# An antibody Fv against a Desulfovibrionaceae nucleotidyl transferase domain

The target is a polymerase nucleotidyl transferase domain-containing protein from Desulfovibrionaceae, possibly represented here by one domain.

Target sequence: MTATTQTKHPPAGLEALATQIRPVLERYGVVSASVFGSLARGEERPESDVDLLVEFDANATLLTLAGLEAELCRELGREVDVVTPRGLKKMIRPQVMAEQVRIYG

The site centers on the helical stretch from Leu62 to Glu69 and the residues leading into it, flanked by Tyr28 and the basic Arg86, Lys89 and Lys90.

Starting Fv: VH: QVQLVQSGAEVKKPGSSVKVSCKASGDSINNYVISWVRQAPGQGLEWMGGILPAKDVTNYAPKFQDTVTITADKSTNTVYMEMRSLRSEDTAVYYCASENMENDFKGSFDPWGQGTLVTVSS VL: QSALTQPASVSGSPGQSITISCTGTSSDFGDLSGVSWYQQHPGKAPKLMIFDVSKRPSGVSNRFSGSKSGNTASLTISGLQVEDEADYYCSSINFKRKRYVFGGGTKLTVL

Here is the predicted structure of the unmutated complex.
């Protein structure tokens, strides 16, 4: 019996994405990550932007965020927009929180 | 407490390069972001870019992206800022400043180096 | 090309209170989370006076206080002293562009 990490699983396409980026997330001290936007709604195409909501451990700065975003863009070969709860604009926060799909942590 | 001491003043000709050092003591640069901020005579403070040595991450303001390189030498606990293709408009005091990684996006610089005057003139 | 707007100058007499404002002119600053204030005397490096909107570093007088409302942060100096005459800068994070930004600076004159 293999170990399980979650009681819920993301859709198959998101599971592959999560597996691919997990080493990068771990290296940058990410404690949780969720997709939102078109990926979360199941509307994405292979070249669609990736929108991630990320929470870091206590040792994060703006450069941590900038570095993570750049490395994820390189890893995926796609546009990646990494945001934190502190950086979400007020007007879109309820929508993001409602639609997000946890993929890490 | 980390302390930051910068290299001395420089006089340069247009088109040349300058490399300013920022030596940290009292703590490892791996515990900080080191940013570079310049101030032209009579002008305000301008963030140029920074380095997170623990993760080898650099980030630059777009204005400086093509002419500035920030590096760290962990063995000497020193950060460097090199600016190429100098123009007279680059005459300024260049500060290094630290941000403790425990600040959780609070964006405060403390301490600052003493500043390095770079004068670019014919 | 600062996106944080400060008045160019303010003045006050010894013993008075003064306030310096810092307004985010772009929604990219949000509600100015993480605003810091720096004091700079002529020929000296900037000194951190306030961080995280309202917190004082050890060794900074409680005459210096910070606050914000909406998209404007304020530094208040009470019991103004001649030694407070300096330039003052706010700074914050542009979360959209992922960089630090300083305000244009305010010259405080003590008359």
């Amino acid at each position: 019996m293999t170990a399980t990490t979650q009681t819920k699983h993301p859709p198959a396409g998101l599971e592959a994405l999560a597996t691919q980026i997990r080493p990068v997330l771990e290296r940058y001290g990410v404690v949780s990550a969720s997709v939102f936007g078109s990926l979360a709604r199941g509307e994405e195409r292979p070249e669609s932007d990736v929108d991630l909501l990320v929470e870091f451990d206590a040792n994060a700065t703006l450069l941590t965020l900038a570095g993570l975003e750049a490395e994820l863009c390189r890893e995926l070969g796609r546009e990646v927009d990494v945001v934190t709860p502190r950086g979400l604009k007020k007007m879109i926060r309820p929508q993001v929180m409602a639609e997000q799909v946890r993929i890490y942590g | 407490q980390v302390q930051l001491v910068q290299s001395g003043a420089e006089v340069k000709k247009p088109g040349s390069s300058v490399k300013v050092s920022c030596k940290a003591s009292g703590d490892s640069i791996n515990n900080y972001v080191i940013s570079w901020v310049r101030q032209a005579p009579g002008q305000g403070l301008e963030w140029m870019g920074g380095i997170l040595p623990a993760k080898d991450v650099t980030n630059y303001a777009p204005k400086f992206q093509d002419t500035v390189t920030i590096t760290a030498d962990k063995s000497t606990n020193t950060v460097y800022m090199e600016m190429r293709s100098l123009r007279s408009e680059d005459t300024a005091v260049y500060y290094c400043a630290s941000e403790n990684m425990e600040n959780d996006f609070k964006g405060s610089f403390d301490p600052w180096g003493q500043g390095t005057l770079v004068t670019v003139s014919s | 090309q600062s996106a944080l707007t400060q008045p160019a100058s303010v003045s006050g007499s010894p013993g008075q209170s003064i306030t310096i404002s810092c307004t985010g002119t772009s929604s990219d600053f949000g509600d100015l989370s993480g605003v810091s204030w720096y004091q700079q005397h002529p020929g000296k490096a900037p000194k951190l006076m306030i961080f995280d909107v309202s917190k004082r570093p050890s060794g900074v007088s409680n005459r210096f206080s910070g606050s914000k409302s909406g998209n404007t942060a304020s530094l208040t100096i009470s019991g103004l002293q001649v030694e407070d005459e300096a330039d003052y800068y706010c700074s914050s994070i542009n979360f959209k562009r992922k960089r630090y930004v300083f305000g244009g600076g305010t010259k405080l004159t003590v008359l």

Binder residues are labeled HC (heavy chain) or LC (light chain) and numbered sequentially along each chain. All structures are modeled, and every verdict on binding is predicted from those models rather than measured.

## Around target Thr61, Leu62 and Leu63

The first mutant, with isoleucine in place of HC Glu99 and threonine in place of LC Tyr100, is predicted to destabilize the complex severely. HC Glu99 only grazes target Thr61, while LC Tyr100 rests against target Leu62. Losing that ring may uncover the leucine, but the mutant has no reliable bound model in which to check.

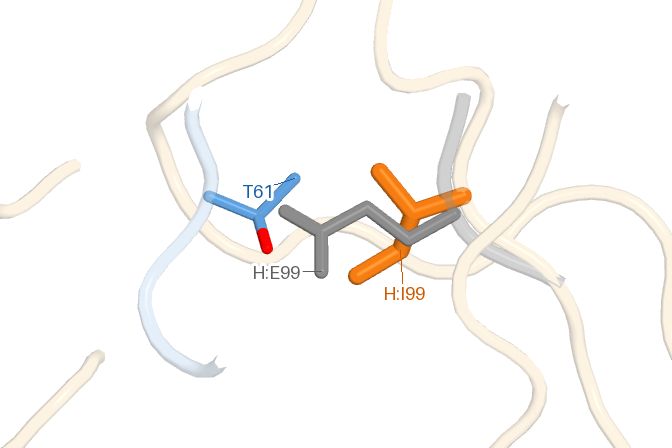
Isoleucine (orange) in place of HC Glu99 (gray), overlaid on the earlier pose beside target Thr61 (blue). Only one of the repeated predictions is pictured each time, with dashes for its possible hydrogen bonds; the text counts only contacts that most of the models share.

Proline in place of HC Phe105, with phenylalanine in place of LC Tyr100, comes out behind in the prediction. HC Phe105 lies against target Phe56, Ala60, Thr61, Leu62, Leu65 and Thr84, whereas proline reaches only Ala60 through Leu62. LC Phe100 still covers target Leu62. New hydrogen bonds from HC Glu102 and Asp104 apparently cannot replace the lost packing.

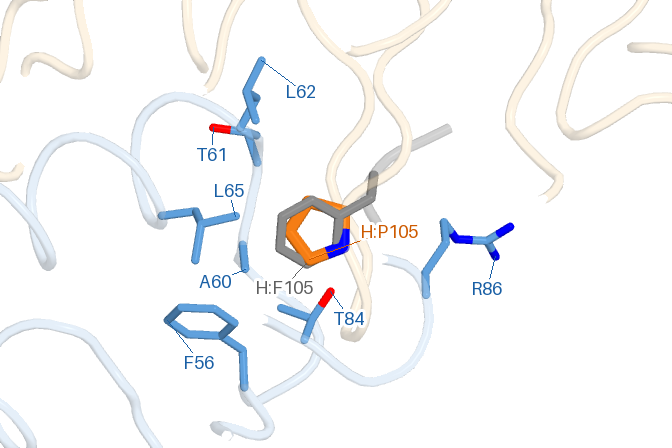
Proline in place of HC Phe105, among target Phe56, Leu62, Leu65 and Thr84.

Valine in place of HC Ile51 and alanine in place of LC Arg99 are predicted to be harmless but bring no gain, and are not kept. Old and new residues alike merely brush target Leu63 and Leu62, respectively, which may explain the tolerance.

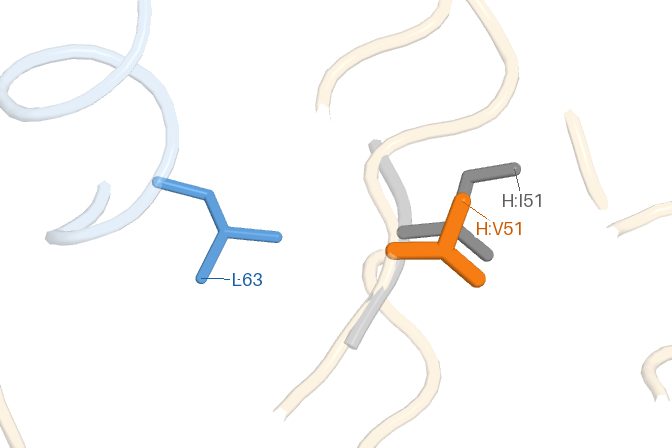
Valine in place of HC Ile51, near target Leu63.

Phenylalanine in place of HC Gly50, with serine in place of HC Asp104, is expected to hurt badly. The glycine lightly touches target Leu63, and HC Asp104 makes a backbone hydrogen bond to target Arg86. The mutant cannot be placed with confidence, perhaps because a ring finds no room where glycine sits.

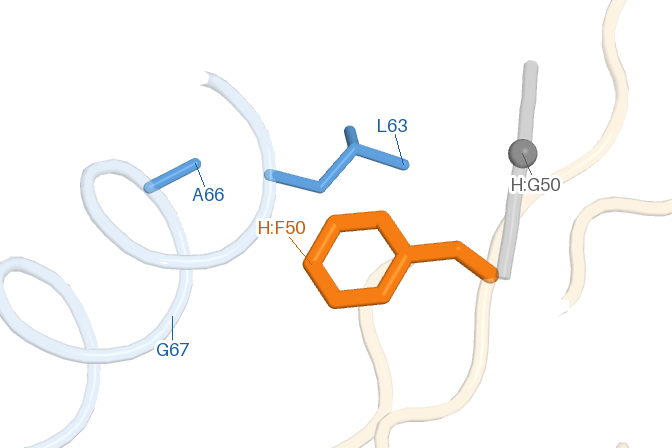
Phenylalanine in place of HC Gly50, with target Leu63, Ala66 and Gly67.

A mutant with phenylalanine in place of HC Ile51, leucine in place of HC Val57 and arginine in place of LC Tyr100 falls far behind in the prediction. HC Ile51 is peripheral, but HC Val57 fits against target Tyr28, Leu63 and Gly67. Added bulk there or a charge beside target Leu62 could be responsible; no dependable pose emerges to settle it.

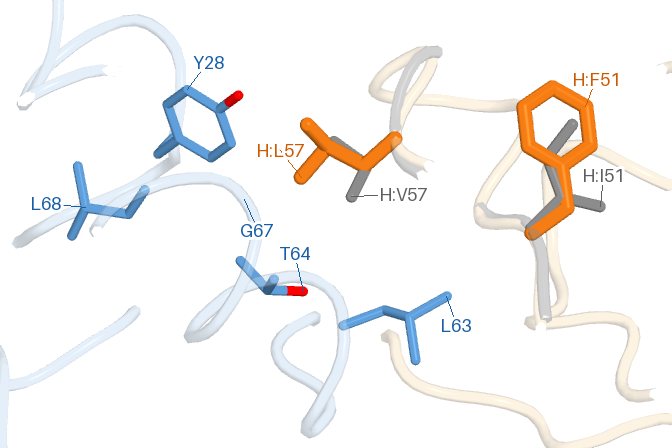
Leucine in place of HC Val57 and phenylalanine in place of HC Ile51, overlaid on the earlier pose near target Tyr28, Leu63 and Gly67.

Tyrosine in place of HC Val33, aspartate in place of HC Glu99 and phenylalanine in place of HC Glu102 are predicted to be very harmful together. The valine sits against target Thr61 and Leu63, while the glutamates only skim target Thr61 and Asn59. Tyrosine may crowd the start of the helix, though the mutant's placement is uncertain.

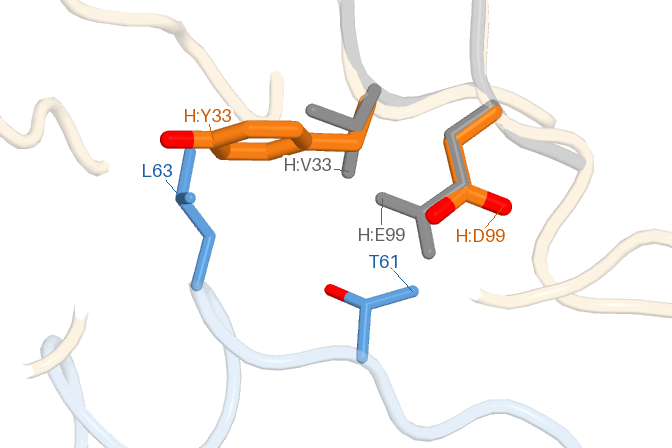
Tyrosine in place of HC Val33 and aspartate in place of HC Glu99, overlaid on the earlier pose by target Thr61 and Leu63.

Combining valine in place of HC Leu52, tyrosine in place of HC Phe105 and histidine in place of LC Tyr100 is expected to hurt. Valine keeps target Leu63 but loses Thr64, and histidine stays on Leu62. HC Tyr105 has no consistent contact, suggesting that its hydroxyl suits the largely nonpolar patch poorly.

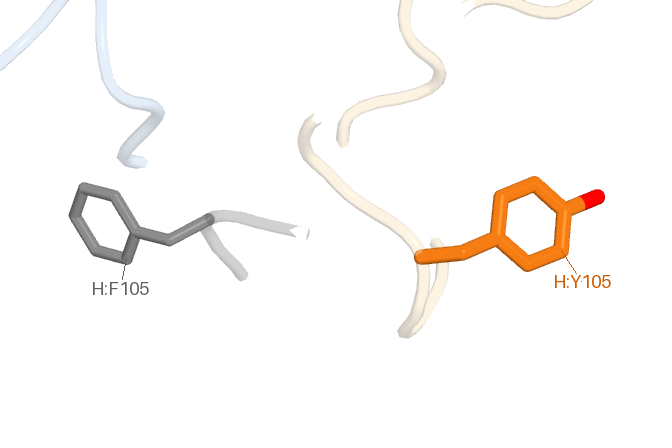
Tyrosine in place of HC Phe105, with the earlier binder overlaid on the new pose and no target residue close enough to draw.

Isoleucine in place of HC Gly50, with glutamine in place of HC Lys55, is predicted to destabilize the complex greatly. The lysine leans on target Tyr28, and the mutant's contacts cannot be modeled reliably. Both mutants that enlarge HC Gly50 fare alike, hinting at tight space near target Leu63, although each carries another mutation.

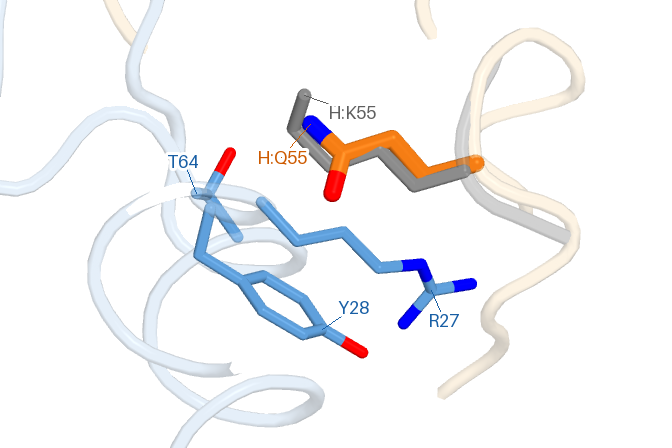
Glutamine in place of HC Lys55, overlaid on the earlier pose near target Arg27, Tyr28 and Thr64.

## The target's Asn59 loop and adjoining helix

Alanine in place of HC Met101, with asparagine in place of LC Asp28, comes out ahead in the prediction and becomes the working design. Methionine's packing against target Asn59 and Thr61 fades to a light touch. However, HC Glu102 now settles on target Asn59, and HC Asp104 bonds backbone to backbone with target Ala60. The smaller residue may let CDR-H3 approach the loop. LC position 28 has no lasting contact in either form, though an indirect contribution remains possible.

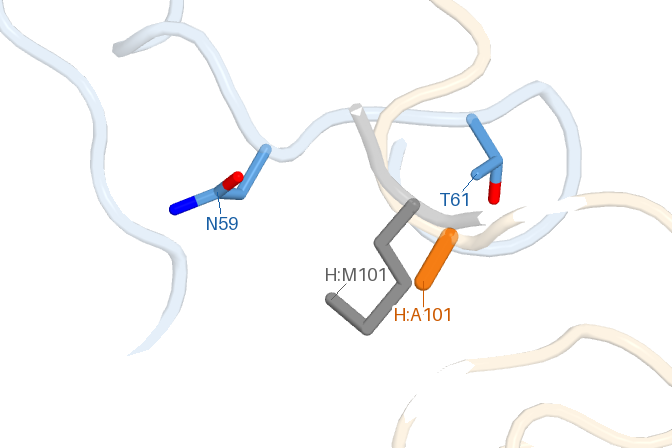
Alanine in place of HC Met101, beside target Asn59 and Thr61.

Leucine in place of both HC Val33 and LC Tyr100 is expected to hurt greatly. The original residues together cover target Thr61, Leu62 and Leu63, and the mutant yields no trustworthy pose. Hydrophobicity alone seems insufficient here; shape probably matters too.

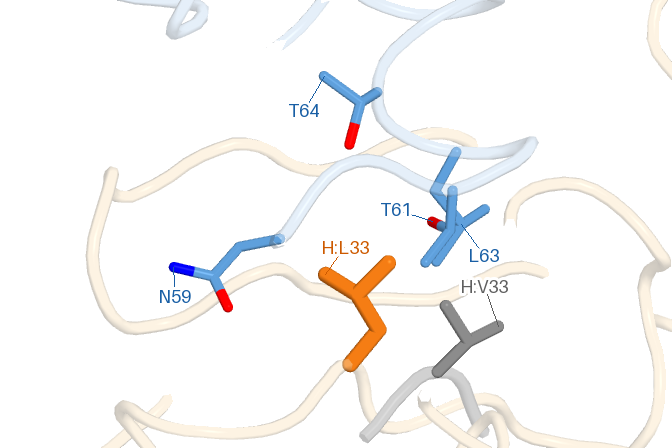
Leucine in place of HC Val33, with target Asn59, Thr61, Leu63 and Thr64.

With aspartate in place of HC Leu52 and glycine in place of LC Ser26, the complex is predicted to be much less stable. Leucine's packing on target Leu63 dwindles to a graze, and glycine loses serine's faint touch on target Lys89. The recently gained contacts with target Asn59 and Ala60 also disappear. A carboxylate facing a nonpolar helix surface is the likelier culprit.

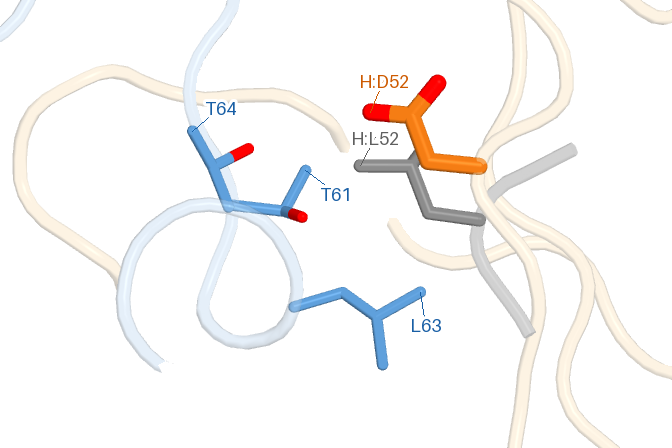
Aspartate in place of HC Leu52, near target Thr61, Leu63 and Thr64.

## The flanks at target Tyr28 and Arg86

Leucine in place of HC Lys55 and aspartate in place of LC Ser33 are predicted to be helpful, and both join the working design. Leucine keeps the packing on target Tyr28 while removing a positive charge near Arg27. Aspartate forms a salt bridge with target Arg86, which serine hardly reaches. Both plausibly suit these basic flanks, but their contributions cannot be separated.

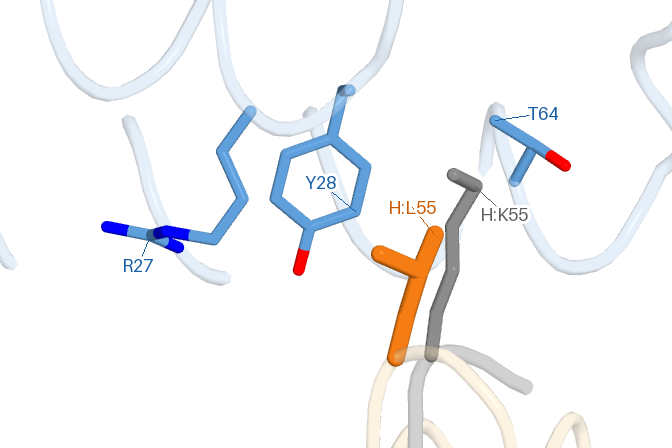
Leucine in place of HC Lys55, with target Arg27, Tyr28 and Thr64.

## From target Glu55 to Gly67

Arginine in place of HC Glu102, lysine in place of HC Asp104 and methionine in place of LC Phe29 come out about level in the prediction, so the working design stands. Arginine adds a hydrogen bond to target Asn59. Lysine keeps the backbone bond to target Ala60 and reaches Ala58, while LC position 29 remains without steady contact. Target Arg86 loses its bonds to HC position 104 and LC Asp52, perhaps canceling the gains.

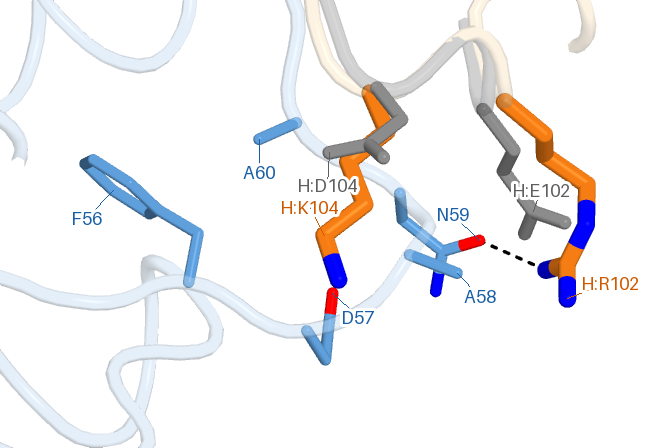
Lysine in place of HC Asp104 and arginine in place of HC Glu102, along target Phe56 to Ala60.

Methionine in place of HC Phe105, glutamate in place of LC Asp31 and glycine in place of LC Asp33 are predicted to be harmful. Methionine retains part of the ring's footprint but misses target Leu62 and Thr84. Glutamate preserves a salt bridge to target Lys90, whereas glycine gives up the one to Arg86. Either the packing or the lost bridge could matter.

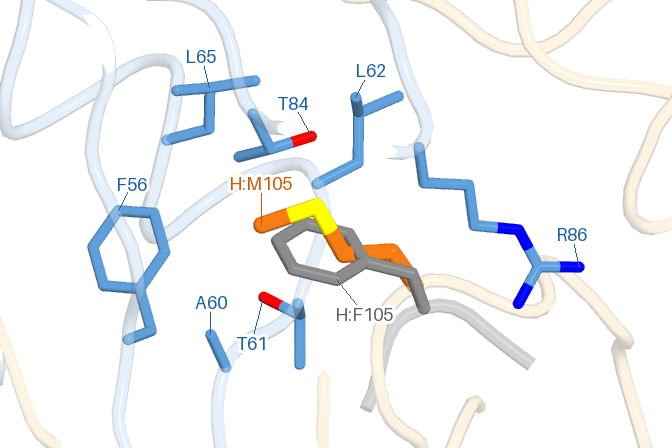
Methionine in place of HC Phe105, among target Phe56, Leu62, Leu65 and Thr84.

The prediction puts isoleucine in place of HC Leu52, with tryptophan in place of HC Phe105, far behind. Isoleucine still meets target Leu63 and Thr64, and tryptophan keeps the ring's partners except target Ala60. These contacts hardly explain so large a drop. Elsewhere HC Val57 loses target Leu63 and Gly67, so the new shapes may shift CDR-H2 on the helix.

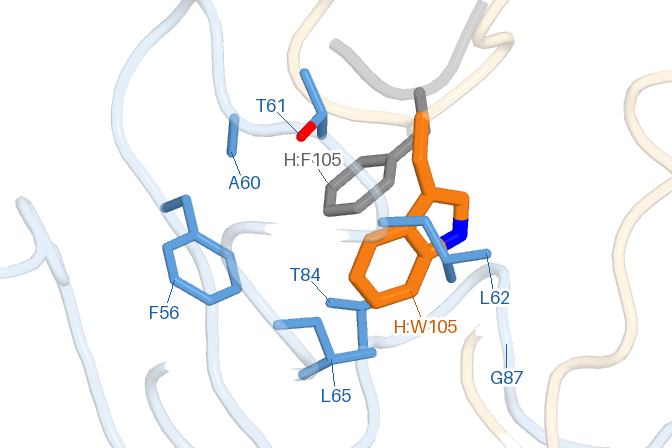
Tryptophan in place of HC Phe105, with target Phe56, Ala60, Leu62 and Thr84.

Phenylalanine in place of HC Val57, glutamine in place of LC Asp52 and proline in place of LC Ile93 are expected to hurt. The ring trades target Tyr28 for Ala66 and may displace HC Asn59, which loses its hold on the helix. Glutamine forfeits a salt bridge to target Arg86, while proline maintains the contact with Leu62.

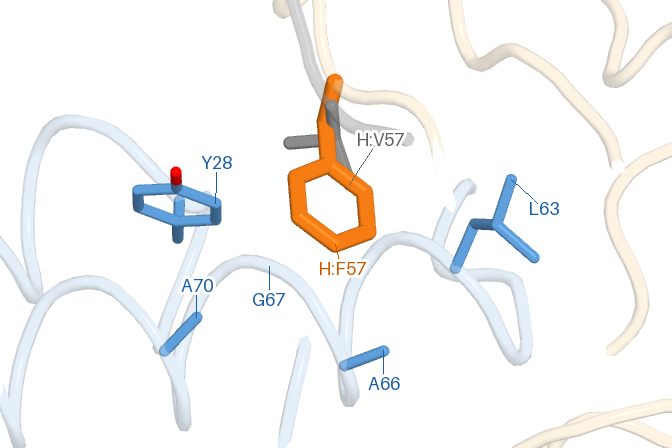
Phenylalanine in place of HC Val57, near target Tyr28, Leu63, Ala66 and Gly67.

Arginine in place of HC Glu102, glycine in place of HC Asn103 and lysine in place of HC Asp104 are predicted to stabilize the complex, and all are kept. Where asparagine only brushes the loop, glycine's backbone hydrogen-bonds to target Ala58, Asn59 and Ala60. Lysine forms a salt bridge with target Glu55 and bonds to the backbones of Phe56 and Ala58. Arginine scarcely touches target Asn59, HC Phe105 loses target Leu65, and LC Asp52 loses its salt bridge. The same arginine and lysine bring no predicted gain alongside LC Met29, so glycine's flexibility probably enables this backbone pairing.

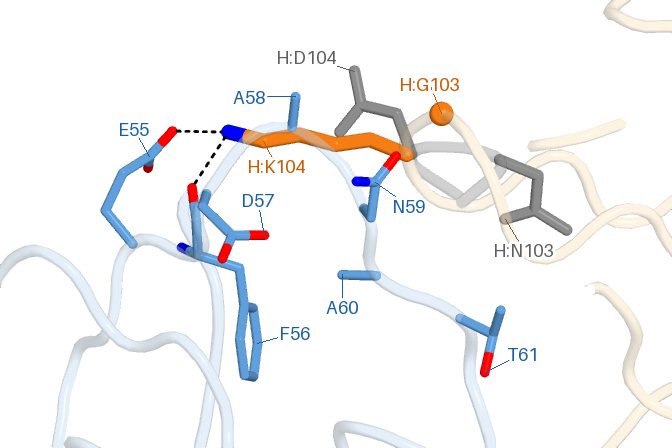
Lysine in place of HC Asp104 and glycine in place of HC Asn103, along target Glu55 to Thr61.

## The whole interface

This last mutant is the best overall and comes out far ahead of the start in the prediction. It carries HC Leu55, Ala101, Arg102, Gly103 and Lys104, with LC Asn28 and Asp33.

Final Fv: VH: QVQLVQSGAEVKKPGSSVKVSCKASGDSINNYVISWVRQAPGQGLEWMGGILPALDVTNYAPKFQDTVTITADKSTNTVYMEMRSLRSEDTAVYYCASENARGKFKGSFDPWGQGTLVTVSS VL: QSALTQPASVSGSPGQSITISCTGTSSNFGDLDGVSWYQQHPGKAPKLMIFDVSKRPSGVSNRFSGSKSGNTASLTISGLQVEDEADYYCSSINFKRKRYVFGGGTKLTVL

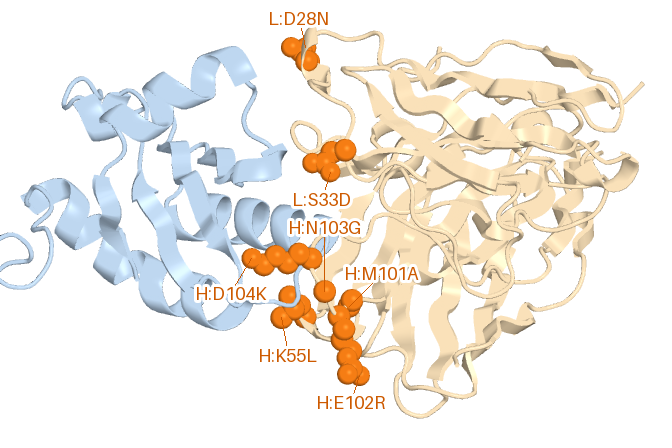
The final complex, with the target pale blue, the binder pale orange and side chains that differ from the start as orange spheres.

Every mutant combines mutations, so preferences at single positions are inferences. The predictions favor a closely fitted nonpolar center: HC Phe105 between target Phe56, Leu62 and Thr84; HC Val33, Leu52 and Val57 around target Leu63; and LC Ile93, Phe95 and Tyr100 over target Leu62.

Around that center, they favor small residues at HC 101 and 103 for backbone pairing with the target loop, and leucine at HC 55 against target Tyr28. Complementary charges complete the rim, with HC Lys104 at target Glu55, LC Asp33 at target Arg86 and the unchanged LC Lys98 at target Glu69.

The predictions argue against added bulk at HC 33, 50 and 57, a charge at HC 52, and replacement of HC Phe105 or LC Tyr100, even by another aromatic residue.